# Design review: a minibinder for a bacterial 4Fe-4S dicluster protein

The target is a bacterial 4Fe-4S dicluster domain-containing protein, or possibly one domain of it.

Target sequence: MTARSFSIISVDEKKCVGCMMCEIVCSLTKEKEVNPDRSRIKVYGLHSYIDLPVVCRQCSDAPCEKACEYEAISRGKNNAIIINSDNCNGCGLCLDACPFGAIFLHPETDIAETCDLCEGKPVCVKYCPTGCLDYSLWENSLEAKRGTEKTLYEKLILN

Starting binder sequence: MIKFVKKYLKELKKIKNKSIESLMDFLFNFLKEAHKLFDLNREEYYIIFKYFNKVIIEDDEKIQ

Predicted structure:
Amino acid sequence: MTARSFSIISVDEKKCVGCMMCEIVCSLTKEKEVNPDRSRIKVYGLHSYIDLPVVCRQCSDAPCEKACEYEAISRGKNNAIIINSDNCNGCGLCLDACPFGAIFLHPETDIAETCDLCEGKPVCVKYCPTGCLDYSLWENSLEAKRGTEKTLYEKLILN
Amino acid sequence: MIKFVKKYLKELKKIKNKSIESLMDFLFNFLKEAHKLFDLNREEYYIIFKYFNKVIIEDDEKIQ
């Protein structure tokens, strides 16, 4: 198998309607709360007309893993980025290294968190009503086509 | 809209053996129906979901 035979959550932000369902189901799955602040996918808006879901792209070159000085970041099931809470001290180097802002500190523990693909069954994709989120082979994704280049929405919202 | 949200809050309180999947299905159905009836923005949904969360947290021991 090649390094490109794994699946990621792809984002077609033009289809996003800002319904928050992905944040809700992620927080329910991970923390048993309906609470966007506990979600590992975050939807950012500009004036309620532009919505941008931000989620880990499962980068093969993983800048977050390279930045971590505590060996807390590795690849797990489904080639997902996994952050080991026992090793993470909350230093934030991985957050700074991620070009997409897809790594978050847990608001209570300050431990870094990011999307782990729900062991190959991402609930955010299952419950996205518009198909904005899709679970697909990396080589077939929009992310593969643009690489690390930010879209117009990303430049407007994340900058 | 208030009647609509109150209806779903009552239905949420009636759910026995709340599983994570059943809660996701419930909230998804709420979203689908709300989209048909109202033009709500993110802030309005955020407020509504906070009310749902309050019910869910109070029944946390029942989530499987």
């Amino acid at each position: 198998m090649t390094a490109r035979s794994f699946s990621i959550i792809s984002v077609d932000e033009k289809k996003c309607v800002g319904c928050m369902m992905c944040e809700i189901v992620c927080s329910l799955t991970k923390e048993k709360e309906v609470n966007p602040d506990r979600s590992r996918i975050k939807v950012y808006g500009l004036h309620s007309y532009i919505d941008l879901p931000v989620v880990c792209r499962q980068c093969s070159d993983a800048p977050c893993e390279k930045a971590c000085e505590y060996e807390a970041i590795s690849r797990g099931k489904n080639n997902a980025i996994i952050i080991n809470s026992d090793n993470c001290n909350g230093c934030g180097l991985c957050l700074d290294a991620c070009p997409f802002g897809a790594i978050f500190l847990h608001p209570e523990t300050d431990i870094a968190e990011t999307c782990d693909l729900c062991e190959g069954k991402p609930v955010c994709v299952k419950y996205c009503p518009t198909g904005c989120l899709d679970y697909s082979l990396w080589e077939n994704s929009l992310e593969a086509k643009r690489g690390t280049e930010k879209t117009l929405y990303e430049k407007l919202i994340l900058n | 809209m208030i009647k609509f949200v109150k209806k779903y809050l009552k239905e949420l309180k009636k759910i026995k053996n709340k599983s994570i999947e059943s809660l996701m299905d419930f909230l998804f159905n709420f979203l689908k129906e709300a989209h048909k009836l109202f033009d709500l923005n993110r802030e309005e949904y955020y407020i509504i979901f906070k009310y749902f969360n309050k019910v869910i947290i109070e029944d946390d021991e029942k989530i499987q």

Every structure and every effect on binding described here is a computed prediction, and none has been measured.

1. The first candidate swaps asparagine 53 to arginine, in the binder's third helix, and is expected to reduce affinity. Asn53 rests against the target's loop residue Val34 and hydrogen-bonds to its backbone. Arginine keeps both interactions and adds a salt bridge to target Glu33, while binder Tyr45 gains contact with target Cys19. These gains do not explain the decline, though a long, flexible side chain may be costly to hold in place here. The starting binder remains the working design.

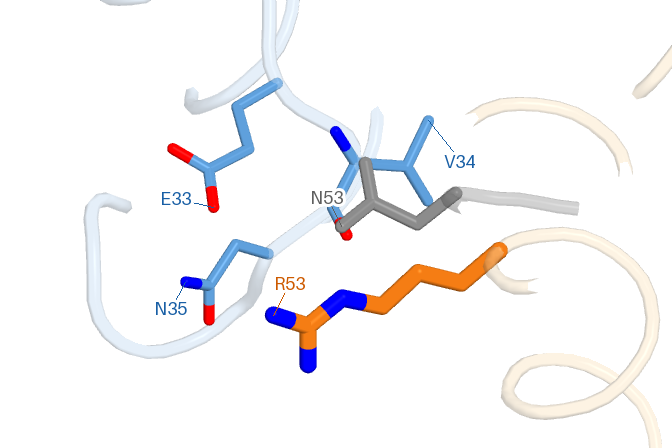
Asparagine 53 to arginine beside target Glu33, Val34 and Asn35, with the old side chain in gray, the new one in orange and target residues in blue. Throughout, dashed lines are the polar contacts of just the one model drawn; the description keeps to bonds found in a majority of the models.

2. Swapping tyrosine 46 to phenylalanine, also in the third helix, is expected to leave affinity about the same. Either ring lies against the target's Met20 and Pro36, so the hydroxyl seems to add little in this setting. The working design keeps tyrosine.

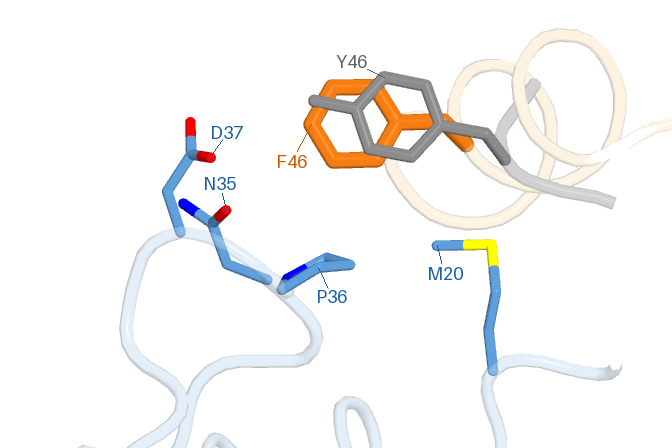
Tyrosine 46 to phenylalanine, with target Met20, Asn35, Pro36 and Asp37.

3. Aspartate 60 to tyrosine, in the loop near the binder's C terminus, lowers the predicted affinity. Both side chains only graze target Lys32, so the ring finds no new surface to cover. Losing a negative charge near that lysine could matter, but the contacts give no clear cause. Asp60 stays.

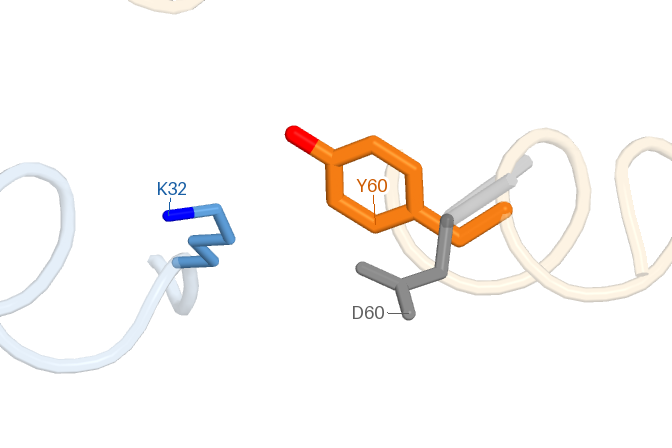
Aspartate 60 to tyrosine, near target Lys32.

4. Changing leucine 23 to histidine in the binder's second helix is expected to reduce affinity. Leu23 makes a nonpolar contact with Leu28, on a target helix. The histidine candidate cannot be placed reliably on the target, so its contacts are unknown. A polar ring is plausibly a poor partner for that leucine, and the swap is dropped.

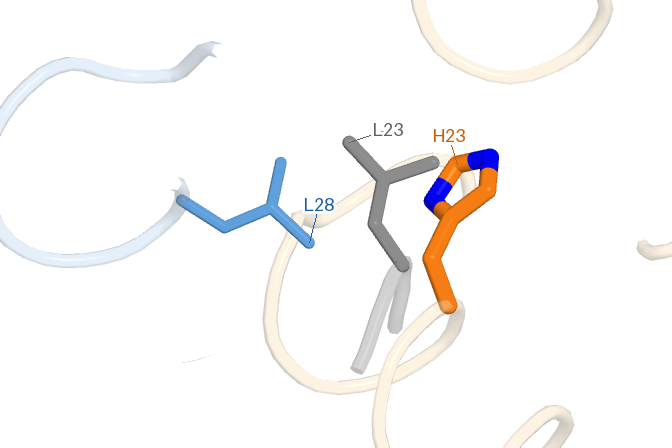
Leucine 23 to histidine, next to target Leu28.

5. Leucine 27 to isoleucine, one turn further along the second helix, is expected to enhance affinity. Leucine touches the target's Val34, whereas isoleucine also reaches Met21 and Ile24. Nearby, binder Met24 gains target Leu28 and binder Asn53 forms a hydrogen bond to target Glu33, although binder Phe28 loses target Pro129. Since the two isomers are equally large and similarly hydrophobic, the benefit probably comes from a shape that better fits this nonpolar patch. This candidate becomes the working design.

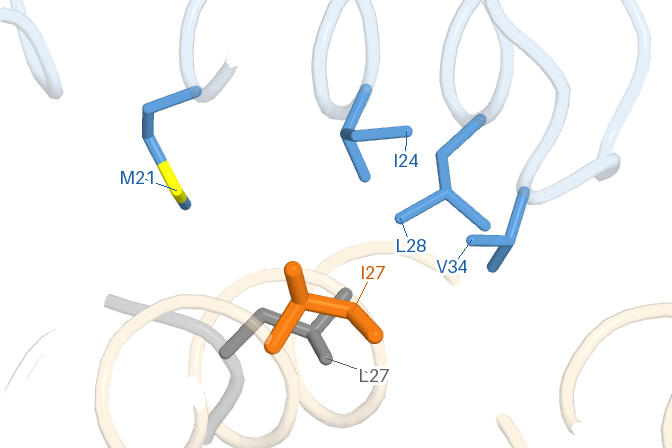
Leucine 27 to isoleucine, among target Met21, Ile24, Leu28 and Val34.

6. With asparagine 53 to methionine, the expected affinity falls sharply. In the working design, Asn53 lies against target Glu33 and Val34, hydrogen-bonding to the former and to the backbone of the latter. Methionine has no amide to supply those bonds, and no dependable bound arrangement emerges for it. Together with the arginine result, this suggests that the target loop prefers a compact polar partner. Asn53 is retained.

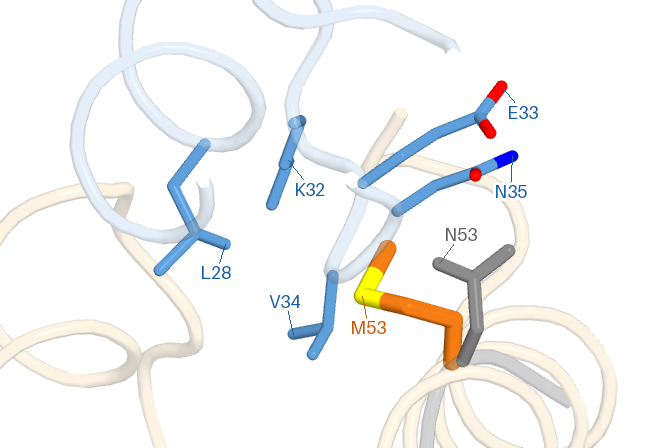
Asparagine 53 to methionine, overlaid on the earlier design's pose, with target Leu28, Lys32, Glu33, Val34 and Asn35.

7. The next candidate takes histidine 35 to methionine, in the second helix, and is expected to enhance affinity. Histidine sits against target Cys19, while methionine lies against Pro129. The binder's Phe28 regains Pro129, and its Leu31 picks up both Cys19 and Pro129. In exchange, binder Ile27 loses target Val34, and the hydrogen bonds from binder Tyr46 to target Asp37 and from binder Asn53 to target Glu33 disappear. A flexible nonpolar side chain seems to let this stretch of helix settle around the proline, outweighing those losses. Met35 joins the working design.

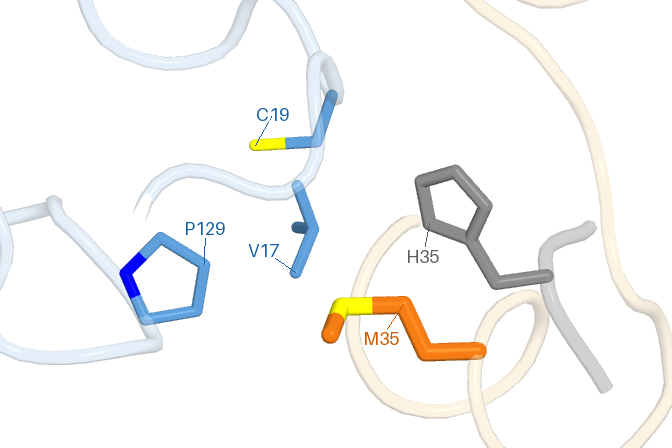
Histidine 35 to methionine, with target Val17, Cys19 and Pro129.

8. Little change in affinity is expected from isoleucine 20 to leucine, early in the second helix. Isoleucine touches target Leu28 and Lys32, and leucine keeps only Leu28. Other contacts shift both ways: binder Ile27 recovers target Val34 and binder Tyr46 bonds to target Asp37 again, but binder Leu31 and Met35 leave Pro129, and binder Arg42 loses a hydrogen bond to the target's Val43 backbone. These changes may roughly cancel, and Ile20 stays.

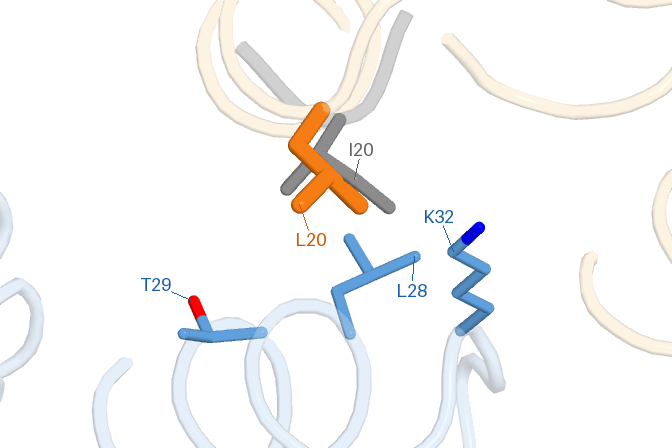
Isoleucine 20 to leucine, beside target Leu28, Thr29 and Lys32.

9. Phenylalanine 28 to isoleucine, in the middle of the second helix, is expected to reduce affinity. The ring spans target Met21, Tyr127 and Pro129, of which isoleucine reaches only Tyr127. Binder Asp25 also loses its hydrogen bond to Tyr127, and binder Ile20 and Met24 lose target Leu28 and Val123, respectively. New contacts form, from binder Lys18 and Leu23 to target Lys32 and from binder Ile27 to target Leu28, but do not compensate. A short side chain branched close to the backbone may sit poorly here and unsettle its neighbors. The working design keeps Phe28.

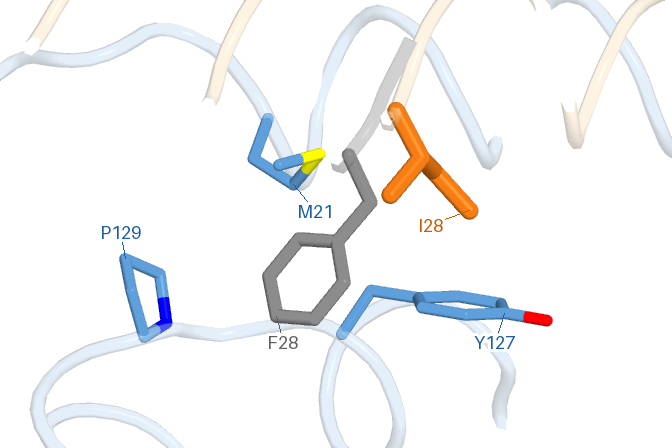
Phenylalanine 28 to isoleucine, facing target Met21, Tyr127 and Pro129.

10. This candidate combines leucine 31 to valine in the second helix with phenylalanine 49 to tyrosine in the third, and the pair is expected to enhance affinity. Valine keeps leucine's contacts with target Cys19 and Met21 but gives up Pro129. Tyrosine preserves the ring's packing against target Met20, Ile24 and Val34, and adds a hydrogen bond to the backbone of Cys19. Binder Ile27, Met35 and Arg42 gain target Val34, Val17 and Val43, respectively. Meanwhile binder Arg42 loses its salt bridge to target Glu23, binder Met24 loses target Val123, and binder Tyr45 loses target Met20. Adding a backbone hydrogen bond without sacrificing ring packing is an attractive explanation, but neither swap is tested alone, so the credit belongs to the pair. Both enter the working design.

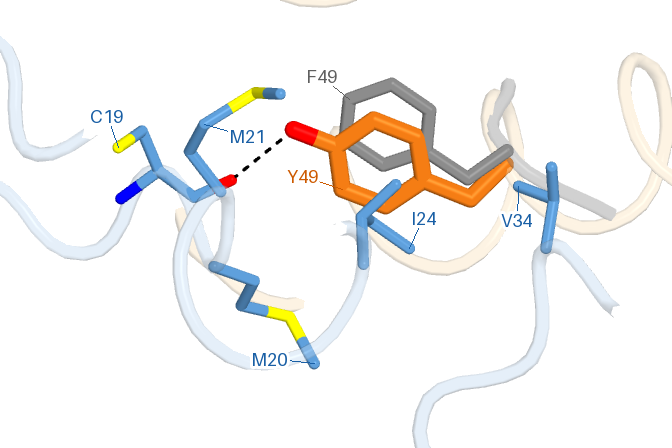
Phenylalanine 49 to tyrosine, with target Cys19, Met20, Met21, Ile24 and Val34.

11. Predicted affinity holds about steady with isoleucine 20 to valine. Like leucine before it, valine keeps target Leu28 and loses Lys32; elsewhere, binder Tyr45 gains target Gly18. Position 20 appears to accept several aliphatic shapes, all of which reach Leu28. The working design is unchanged.

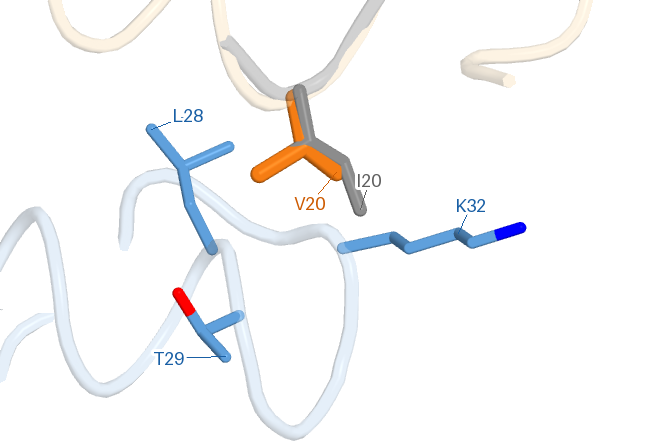
Isoleucine 20 to valine, beside target Leu28, Thr29 and Lys32.

12. Shortening glutamate 21 to aspartate, in the second helix, is expected to make no appreciable difference to affinity. Glu21 forms a salt bridge with target Lys126 in the starting binder, but in the working design it merely brushes Lys126 and Tyr127. Aspartate brushes only Tyr127, and binder Tyr45 again gains target Gly18. There is apparently little to lose at this peripheral position, and Glu21 stays.

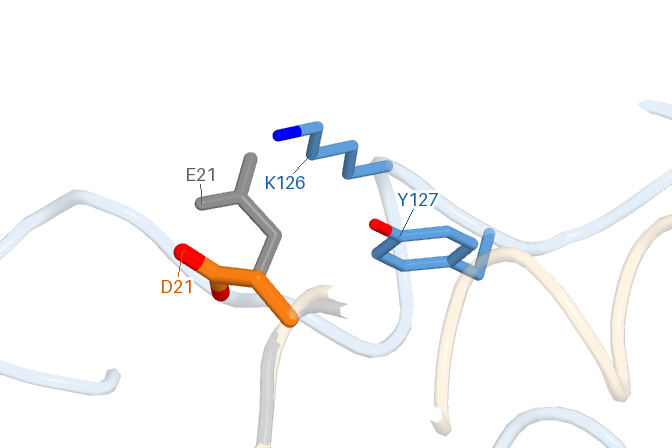
Glutamate 21 to aspartate, near target Lys126 and Tyr127.

13. Phenylalanine 28 to arginine leaves the expected affinity essentially level. Arginine lies against target Tyr127 but loses Met21 and Pro129, as isoleucine does in candidate 9, so losing those contacts is not always costly. Binder Tyr45 gains target Gly18 and binder Asn53 bonds to target Glu33, while binder Ile27 loses target Val34. Arginine's long chain and flat, charged tip may suit a tyrosine neighbor better than isoleucine does, though the working design has also changed since that comparison. Phe28 is kept.

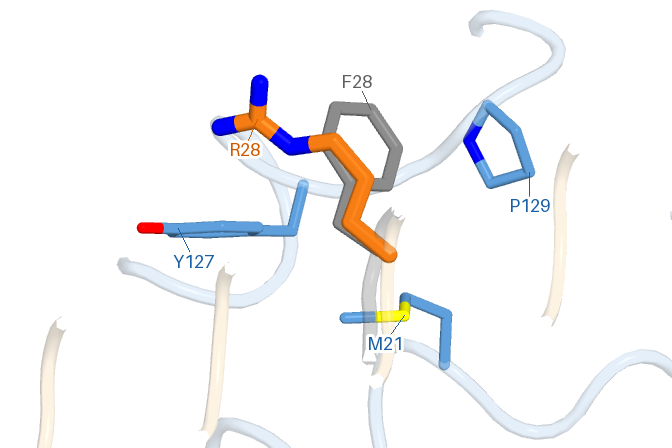
Phenylalanine 28 to arginine, facing target Met21, Tyr127 and Pro129.

14. Swapping tyrosine 46 to arginine is expected to have little effect on affinity. Tyr46 now touches target Met20 and Pro36 and hydrogen-bonds to Asp37. Arginine retains only Met20, forming no salt bridge with the aspartate, and binder Met24 regains target Val123. Contact with Met20 is common to tyrosine, phenylalanine and arginine, and may be all this position needs. The swap is not carried forward.

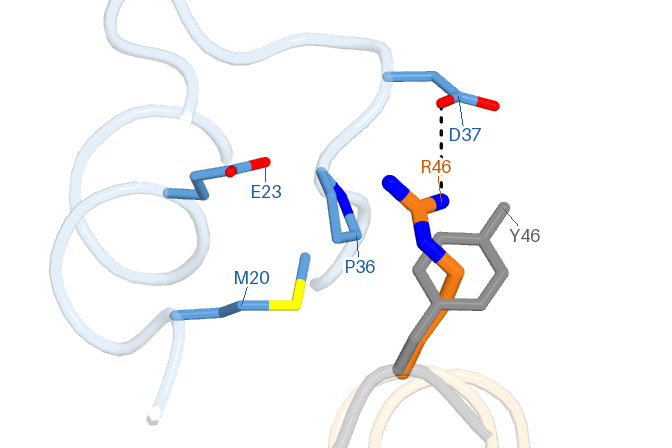
Tyrosine 46 to arginine, with target Met20, Glu23, Pro36 and Asp37.

15. Phenylalanine 28 to valine together with methionine 35 to tyrosine is expected to reduce affinity greatly. Valine keeps target Met21 and Tyr127 but loses Pro129. Tyrosine keeps target Val17 and trades Pro129 for Thr130, so neither position covers the proline. Binder Ile20 and Ile27 also lose target Leu28 and Val34, respectively. The result fits a dislike of short, branched side chains at 28, or of rings at 35, but the two effects cannot be separated. Neither swap is adopted.

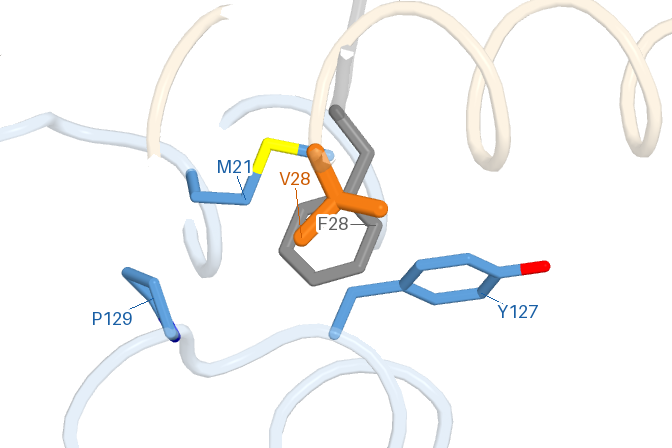
Phenylalanine 28 to valine, facing target Met21, Tyr127 and Pro129.

16. Isoleucine 56 to asparagine, late in the third helix, brings a drop in predicted affinity. Isoleucine rests on target Val34, whereas asparagine leaves it and only skims Lys32. Binder Ile63 loses its own contact with Lys32 as well. The polar amide probably removes useful nonpolar cover from the valine without earning a hydrogen bond in return. Ile56 stays.

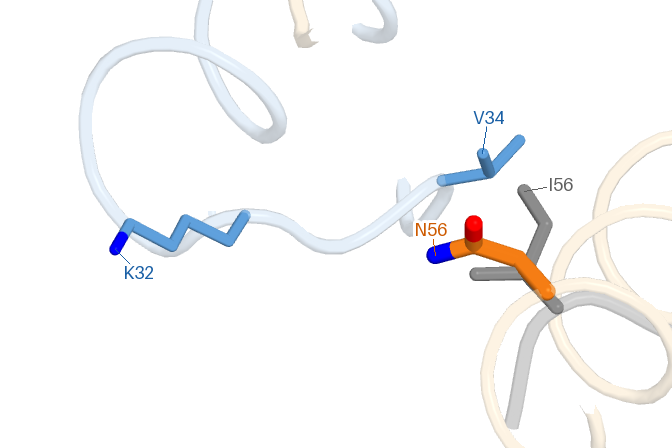
Isoleucine 56 to asparagine, near target Lys32 and Val34.

The best design overall is candidate 10, which carries leucine 27 to isoleucine, leucine 31 to valine, histidine 35 to methionine and phenylalanine 49 to tyrosine. Its affinity is expected to be much higher than the starting binder's, and its interface is modelled with confidence.

Final binder sequence: MIKFVKKYLKELKKIKNKSIESLMDFIFNFVKEAMKLFDLNREEYYIIYKYFNKVIIEDDEKIQ

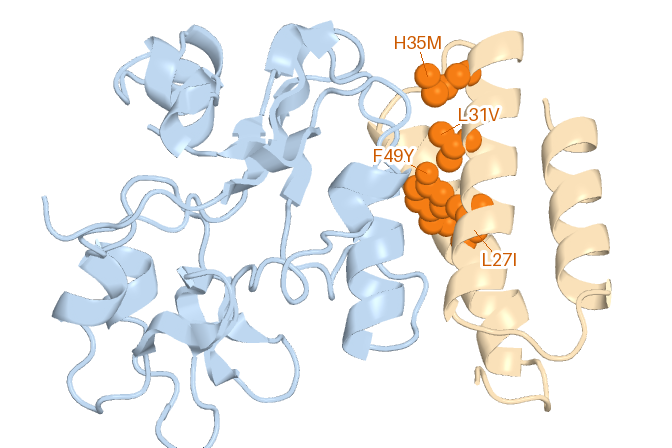
The final complex, with the target in pale blue, the binder in pale orange and the side chains that differ from the start as orange spheres.

For this target, the predictions favor two binder helices covering a largely nonpolar surface. On the second helix, they favor leucine at 23 against target Leu28, isoleucine at 27 against target Met21, Ile24 and Val34, and methionine at 35 against target Val17 and Pro129. Position 28, beside target Tyr127, does best with a long or large side chain, either phenylalanine or arginine. Binder Met24 and Asp25 also engage Tyr127, though neither is varied.

On the third helix, the predictions favor asparagine at 53, bonded to the target's Val34 backbone, and isoleucine at 56, covering that valine. Tyr49, which packs against target Met20, Ile24 and Val34 and bonds to the Cys19 backbone, is supported as a pair with binder Val31. Binder Arg42 and Lys50 form salt bridges to target Asp51 and Asp37, but their value is untested. Binder positions 20, 21 and 46 tolerate the substitutions tried without gaining from them.

The predictions argue against polar replacements at binder positions 23 and 56, long side chains at 53, isoleucine at 28, valine at 28 combined with tyrosine at 35, and tyrosine at 60. An added salt bridge is no guarantee of progress: the expected gains here come with better-fitting nonpolar side chains and, possibly, a well-placed hydrogen bond to the target's backbone.